A nanobody against the RelE toxin of Bifidobacterium

The surface this nanobody covers on RelE, an addiction module toxin from Bifidobacterium, consists of an exposed strand near the N-terminus, the helix that follows it, and the C-terminal tip of the chain. Every structure and outcome described here comes from computational prediction, not measurement.

Target sequence: MNSELRRIAFTPEYLQDLKRLKKKHVDVHAIDAAVRAIMQRETSLLATKYRDHALGGQWRGFRELHISGDWLLIYCINDDALTLVLTRTGSHDRLLSSRVDARTIRGYRRL

Starting nanobody: EVQLVESGGGLVQPGGSLRLSCAASGFTFILYNMAWFRQAPGKEREFVAESQNNGVLSYGASVVGRFTMSRDDSKNTVYLQMNSLRAEDTAVYYCAARPASSTTREYDYWGQGTLVTVSS

The predicted pose of the binder on its target:
């Protein structure tokens, strides 16, 4: 039985990513359904529709899912704090070209 | 002496909006994470929102999408914009501060609170 998540944290990189998507007139409300699926622990939906999977390397402890097409959401869950951490969102190419300090990334796992 | 002074509370109809402010003094504001909590009569204090000095924003699940927290370091002030208010948002709202270097979620400083009443 999984405890229900009670908080949602937005990293500054995620907030900047949202501003970028809104400037390009992307309908960011599509993220809301994916966030709901994470919050409700809908494992089957995440695995199928969203192709949710764990990340490795400097992103160890984070997961990514596909909102649609090339549009990714990177997140982690701090189970002790019952917190969903929305970390990055955007196209695969943009997120690959971004540089985020590894210490900063590791800190987000404890939000 | 450290002071956190909340303002902006009042009576509002369901579906309405209020903006709360919290003016801080007596500590180095940019080294602190600032938060809003609320407490309704007979209930435990509930986390509402936090603005960390590094730009992280956090919200309780019951308010995400309706409430927006911001901070203005030039004025040592934080704000809580509350939209789509509901009866269950009725509470005393408290501003709180904790050092950004802290590894706990314990808050060192608290304001006296401002009452928000959402009623027809």
């Amino acid at each position: 039985m999984n405890s229900e998540l009670r908080r949602i944290a937005f990293t500054p990189e995620y907030l900047q990513d949202l501003k970028r998507l809104k400037k390009k007139h992307v309908d960011v409300h599509a993220i809301d359904a994916a966030v709901r699926a994470i919050m409700q622990r809908e494992t089957s939906l995440l695995a199928t529709k969203y192709r949710d999977h764990a990340l490795g390397g400097q992103w160890r402890g984070f997961r990514e899912l596909h909102i649609s097409g090339d549009w990714l959401l990177i997140y982690c869950i701090n189970d002790d704090a019952l917190t969903l951490v929305l970390t990055r969102t955007g196209s695969h190419d943009r997120l690959l070209s971004s540089r985020v300090d590894a210490r900063t990334i590791r800190g987000y796992r404890r939000l | 002496e450290v002071q956190l002074v909340e303002s902006g509370g009042g009576l509002v109809q369901p579906g309405g909006s209020l903006r709360l402010s919290c003016a801080a003094s007596g500590f180095t504001f940019i080294l602190y994470n600032m938060a809003w909590f609320r407490q309704a009569p007979g209930k435990e204090r509930e986390f509402v929102a936090e603005s960390q000095n590094n730009g992280v924003l956090s919200y309780g699940a019951s308010v995400v999408g309706r409430f927006t927290m911001s901070r203005d370091d030039s004025k040592n002030t934080v704000y809580l914009q509350m939209n789509s208010l509901r009866a269950e948002d009725t509470a005393v709202y408290y501003c709180a501060a904790r050092p950004a270097s802290s590894t706990t979620r314990e808050y060192d400083y608290w304001g006296q609170g401002t009452l928000v009443t959402v009623s027809s």

Residues are numbered sequentially along each chain, without an antibody numbering scheme. The binder's CDR2 runs alongside the target strand, with backbone hydrogen bonds from its Leu57, Tyr59 and Ala61 to the target's Phe10, Ile8 and Arg6, respectively. The binder's framework residue Phe47 rests on target Arg7, and its Val64 on Ile8 and Phe10. Each variant is made from, and compared with, the best design so far, called the parent.

1. Carrying I30V+S58E, the nanobody is probably a far weaker binder than the parent. Binder Ile30, in CDR1, has no lasting contact with the target, while Ser58, in CDR2, lies against target Ala9. The variant cannot be placed reliably on the target, so the effects of shortening one side chain and charging the other remain unexplained.

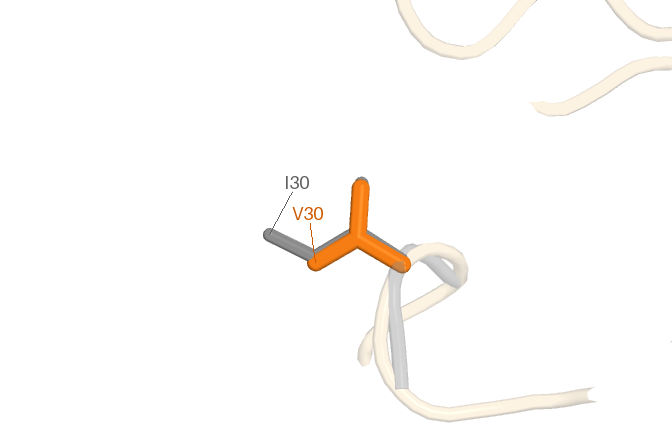
I30V, overlaid on the parent's pose with no target residue near enough to draw; in the close-ups, old side chains are gray, new ones orange and target residues blue. Here and below, any dashes link polar atoms that lie close in one sampled model; some don't hold up in repeat predictions, and the text doesn't count them.

2. For the S58E+A100G variant, we'd expect binding about on par with the parent's. Binder Glu58 keeps the contact with target Ala9 and reaches Arg7, packing against it and forming a salt bridge. Position 100, in CDR3, makes no steady contact as alanine or glycine. Meanwhile, binder Arg105 loses its hydrogen bond to the backbone of target Leu111, which may offset the new charge pair. The parent is kept.

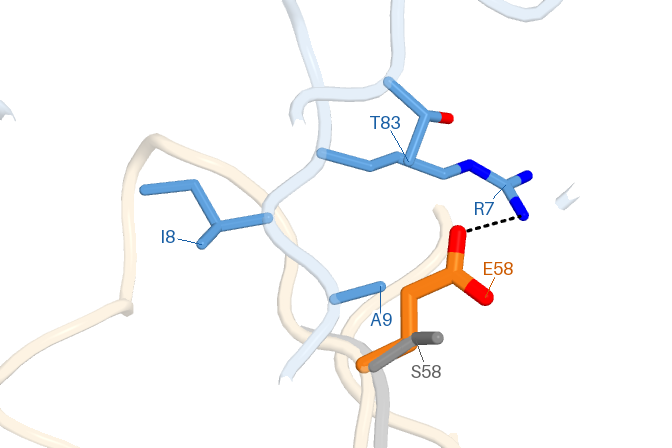
S58E with target Arg7, Ile8, Ala9 and Thr83.

3. S58R+R105N is a large predicted loss for binding. The parent's Arg105, in CDR3, bonds to the target's Leu111 backbone despite lying near the like-charged Arg7. Asparagine may be too short to do the same, and arginine at 58 would bring another positive charge toward Arg7. With no dependable model of the complex, both ideas are inferences.

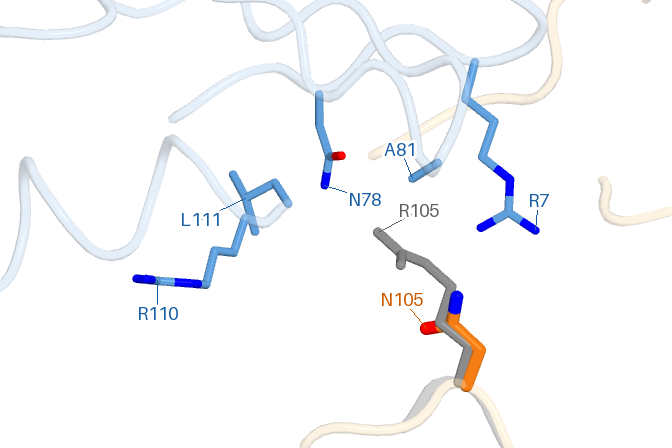
R105N overlaid on the parent's pose, with target Arg7, Asn78, Ala81, Arg110 and Leu111.

4. The binder is altered by V56I+L57V, and its predicted grip on the target is greatly loosened. In the parent's CDR2, Val56 leans on target Leu111 and Leu57 on Leu15. Both replacements are still hydrophobic, yet no convincing bound arrangement emerges. Shape may matter as well as polarity here, though neither substitution is tested alone.

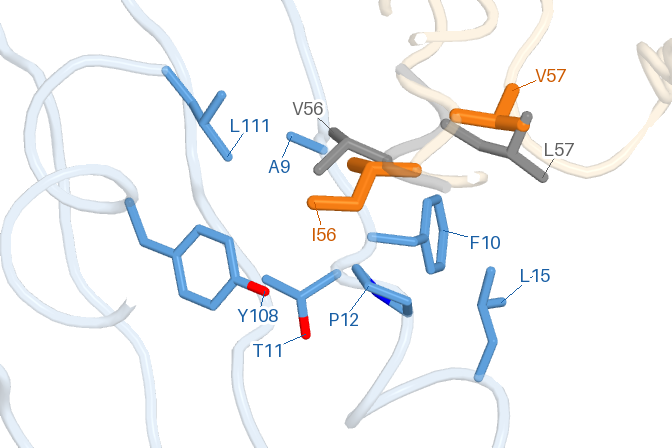
V56I+L57V overlaid on the parent's pose, with target Ala9, Phe10, Thr11, Pro12, Leu15, Tyr108 and Leu111.

5. Carrying S58N+R105S, the modelled complex appears much less stable than the parent's. Asparagine enlarges the binder side chain beside target Ala9 without supplying a charge to complement Arg7, and serine at 105 probably cannot reach Leu111. The variant's position on the target is too uncertain to confirm either effect.

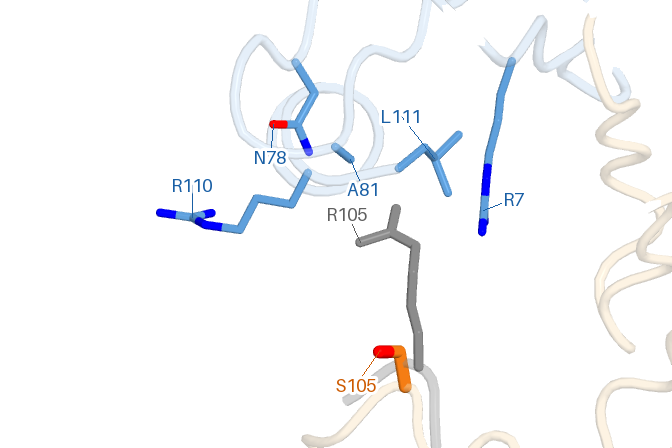
R105S overlaid on the parent's pose, with target Arg7, Asn78, Ala81, Arg110 and Leu111.

6. With L57I+Y59G, the nanobody probably binds far more weakly than the parent. Both binder positions pair with the target strand, and Tyr59 also covers target Phe10. Glycine removes that side chain entirely and makes the backbone more flexible, a plausible cost in a paired strand. No trustworthy pose is available to separate this from the change at 57.

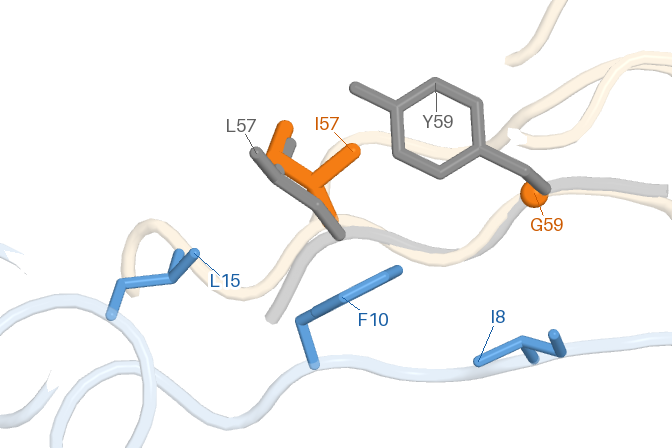
L57I+Y59G overlaid on the parent's pose, with target Ile8, Phe10 and Leu15.

7. For the S58E+S101T variant, we'd expect much weaker binding than the parent's. Binder Ser101, in CDR3, has no regular partner on the target, and the variant finds no well-defined placement. Since Glu58 is accommodated in variant 2, its effect seems to depend on the accompanying substitution, in a way the contacts do not explain.

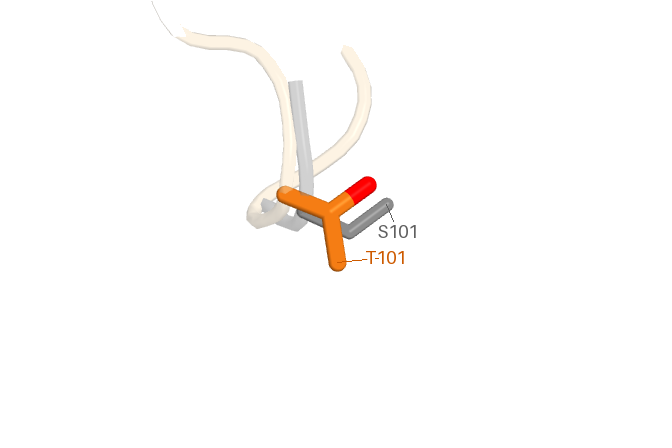
S101T overlaid on the parent's pose, with no target residue near enough to draw.

8. G55R+L57T is predicted to be a heavy loss for binding. Binder Gly55 only grazes target Phe10, Pro12 and Leu15, and a long, charged arginine may fit poorly against this nonpolar patch. Threonine also makes position 57 smaller and more polar beside Leu15. The binding geometry is unresolved, so either could be responsible.

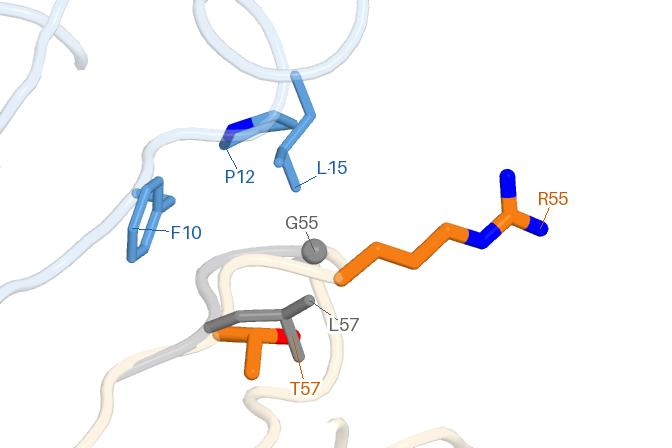
G55R+L57T overlaid on the parent's pose, with target Phe10, Pro12 and Leu15.

9. Altered by S58G+R105G, the binder has a much looser computed grip on the target. Its Gly58 merely brushes target Ile8 and Ala9, where serine sat firmly against Ala9. Gly105 has no persistent contact, so the hydrogen bond to Leu111 disappears along with the repulsion from Arg7. Relieving that repulsion apparently does not repay the loss of both side chains.

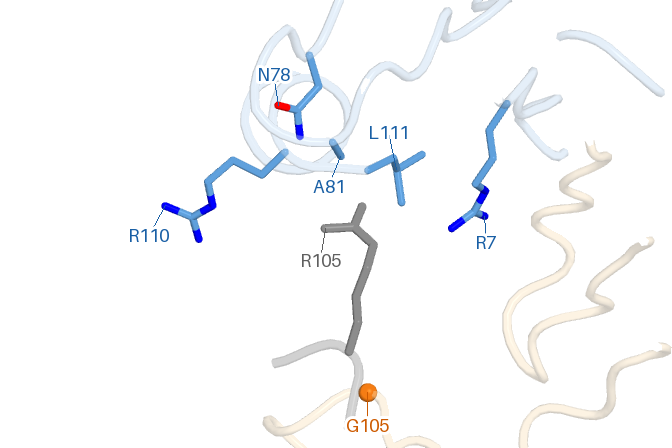
R105G with target Arg7, Asn78, Ala81, Arg110 and Leu111.

10. Carrying N54T+G55F, the predicted complex appears far less stable than the parent's. In CDR2, binder Asn54 lightly touches target Pro12, and Gly55 skims the same patch. Phenylalanine matches the nonpolar surface chemically, but the loop may need glycine's small size or backbone freedom, as variant 8 also suggests. Without a reliable pose, this remains conjecture.

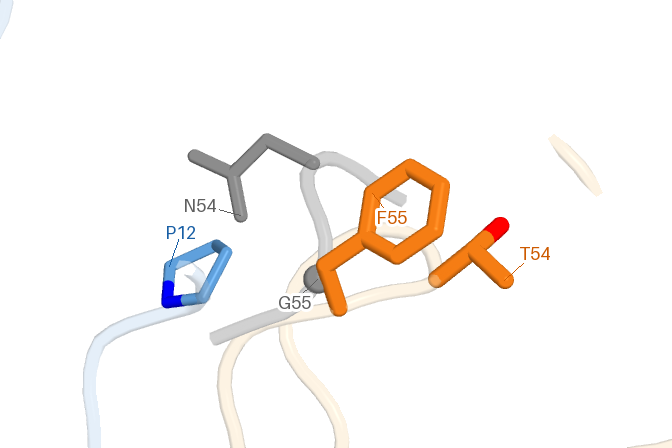
N54T+G55F with target Pro12.

11. Bearing Y59Q+R105I, the nanobody is probably a much weaker binder than the parent. Its Gln59 preserves the backbone bond to target Ile8 and still touches Phe10, but binder Val64 loses its own contact with Phe10. Ile105 makes only a glancing contact with target Arg7 and no bond to Leu111. A polar side chain at 59 may loosen the hydrophobic cluster, although the change at 105 could contribute as much.

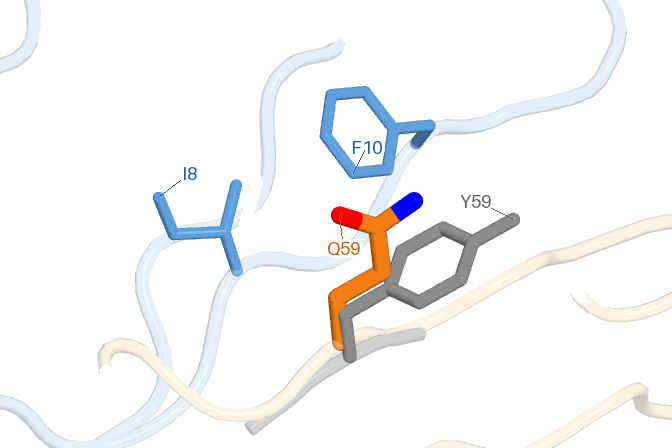
Y59Q with target Ile8 and Phe10.

12. For the Q52Y+T103P variant, we'd expect stronger binding than the parent's. In CDR2, binder Gln52 scarcely reaches target Leu111, whereas tyrosine settles against it, offering a broad aromatic face to the aliphatic side chain. Position 103 has no steady contact before or after, though proline could stiffen CDR3. The new packing is the visible explanation, but the credit belongs to the pair. This variant becomes the parent.

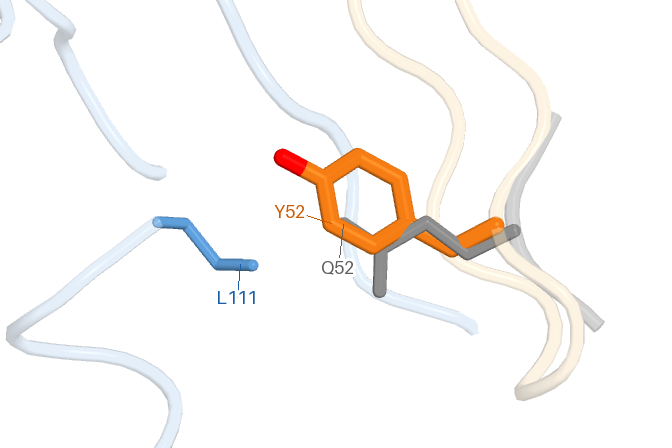
Q52Y with target Leu111.

13. Y52S+N54L is a major loss for predicted binding. Serine at binder position 52 gives up the contact with target Leu111, while Leu54 touches Pro12 as faintly as asparagine did. The only evident change is the lost packing, which supports the inference that position 52 benefits from a large side chain.

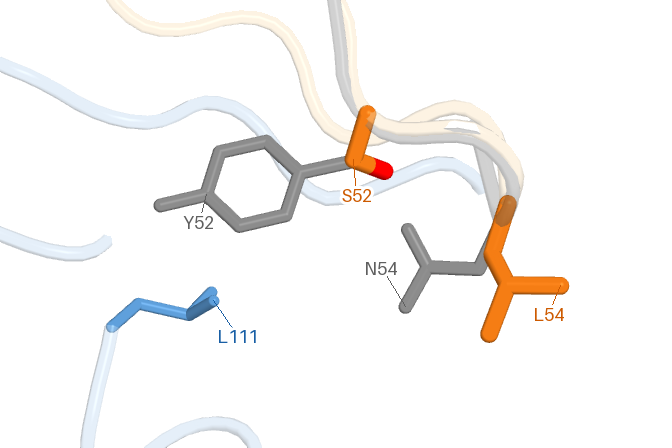
Y52S+N54L with target Leu111.

14. The binder is altered by L31N+S58E, and its modelled grip on the target is tightened. Where Ser58 rested only on target Ala9, Glu58 also packs along Arg7, forms a salt bridge with it and hydrogen-bonds to Thr83. Binder Val56 gains a contact with target Tyr108. Position 31, in CDR1, makes no lasting contact either way. Unlike in variant 2, the salt bridge comes with the Thr83 bond and leaves binder Arg105's bond intact. That may explain the difference, but Asn31 and the new parent could both contribute. This variant is the new parent.

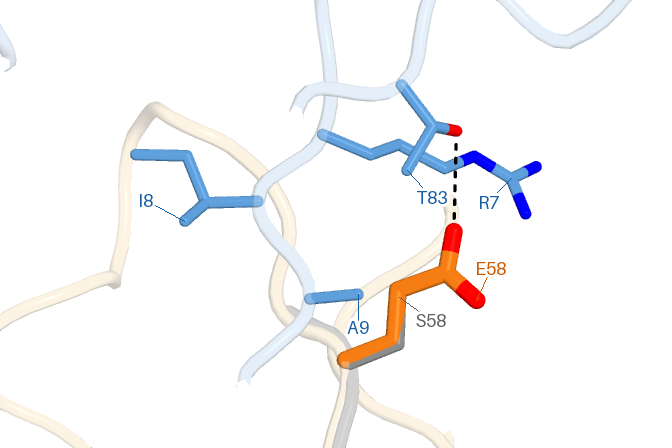
S58E with target Arg7, Ile8, Ala9 and Thr83.

15. Carrying L57N+Y59K, the computed complex appears much less stable than the parent's. Both backbone bonds to the target strand survive, but binder Asn57 no longer packs against target Leu15. Lys59 still lies on target Phe10, yet binder Val64 loses that contact, as in variant 11. Backbone pairing seems insufficient when the side chains over this hydrophobic patch turn polar.

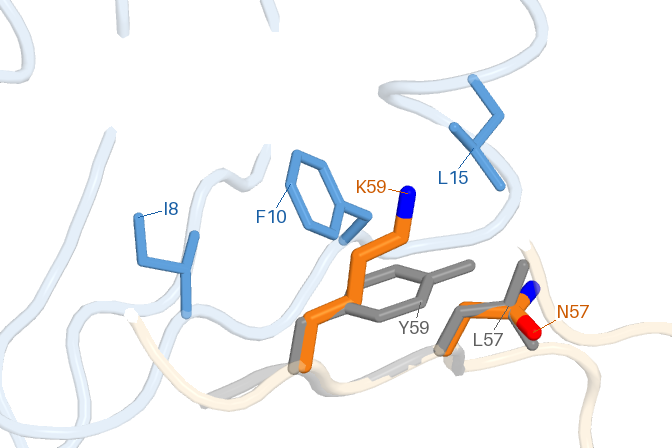
L57N+Y59K with target Ile8, Phe10 and Leu15.

16. Carrying L57I+Y59I, the nanobody probably binds about as well as the parent. Both backbone bonds remain, and binder Ile59 and Val64 both contact target Phe10, although Ile57 loses the packing on Leu15. Binder Arg105 exchanges its bond to target Leu111 for packing against Arg7. Set beside variant 15, this suggests that nonpolar character matters more than an aromatic ring or the Leu15 contact itself. The parent is retained.

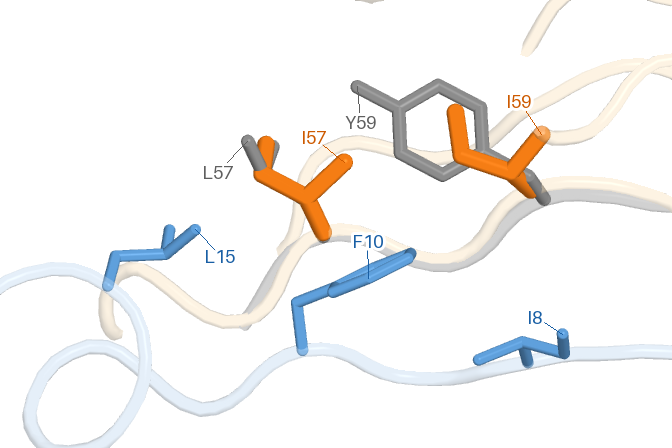
L57I+Y59I with target Ile8, Phe10 and Leu15.

The best design is variant 14, which carries L31N+Q52Y+S58E+T103P. It is predicted to bind far better than the starting nanobody, and its interface is modelled with confidence.

Final nanobody: EVQLVESGGGLVQPGGSLRLSCAASGFTFINYNMAWFRQAPGKEREFVAESYNNGVLEYGASVVGRFTMSRDDSKNTVYLQMNSLRAEDTAVYYCAARPASSPTREYDYWGQGTLVTVSS

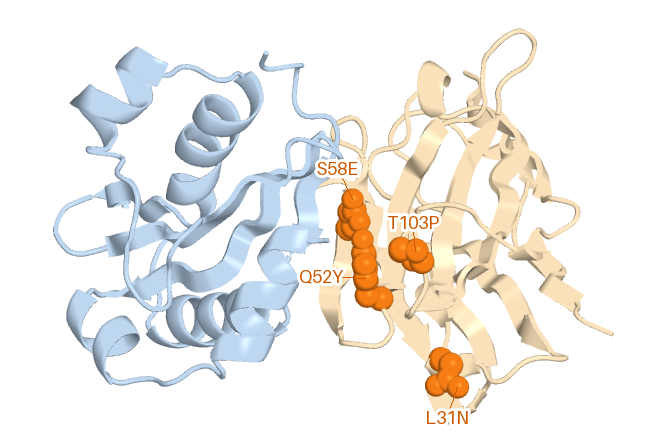
The final complex, with the target in pale blue, the binder in pale orange and the side chains that differ from the start as orange spheres.

The predictions favor a binder that pairs its backbone with the target's Arg6, Ile8 and Phe10 and covers the neighboring patch with hydrophobic side chains. Binder positions 57 and 59 suit leucine and tyrosine, or isoleucine at both, supported by Phe47 and Val64 in the framework. At the target's C-terminus, the models favor a large aromatic residue at binder position 52 against Leu111, with Val56 touching Leu111 and Tyr108. Glutamate at 58 complements target Arg7 and Thr83, though its benefit depends on the rest of the sequence.

Arginine is best retained at binder position 105: its hydrogen bond can be lost without net cost, but every variant replacing it fares much worse. The predictions also disfavor polar residues at 57 and 59, glycine at 59, bulk at 55 and a small side chain at 52. Because all substitutions are made in pairs, these preferences for individual positions remain inferences.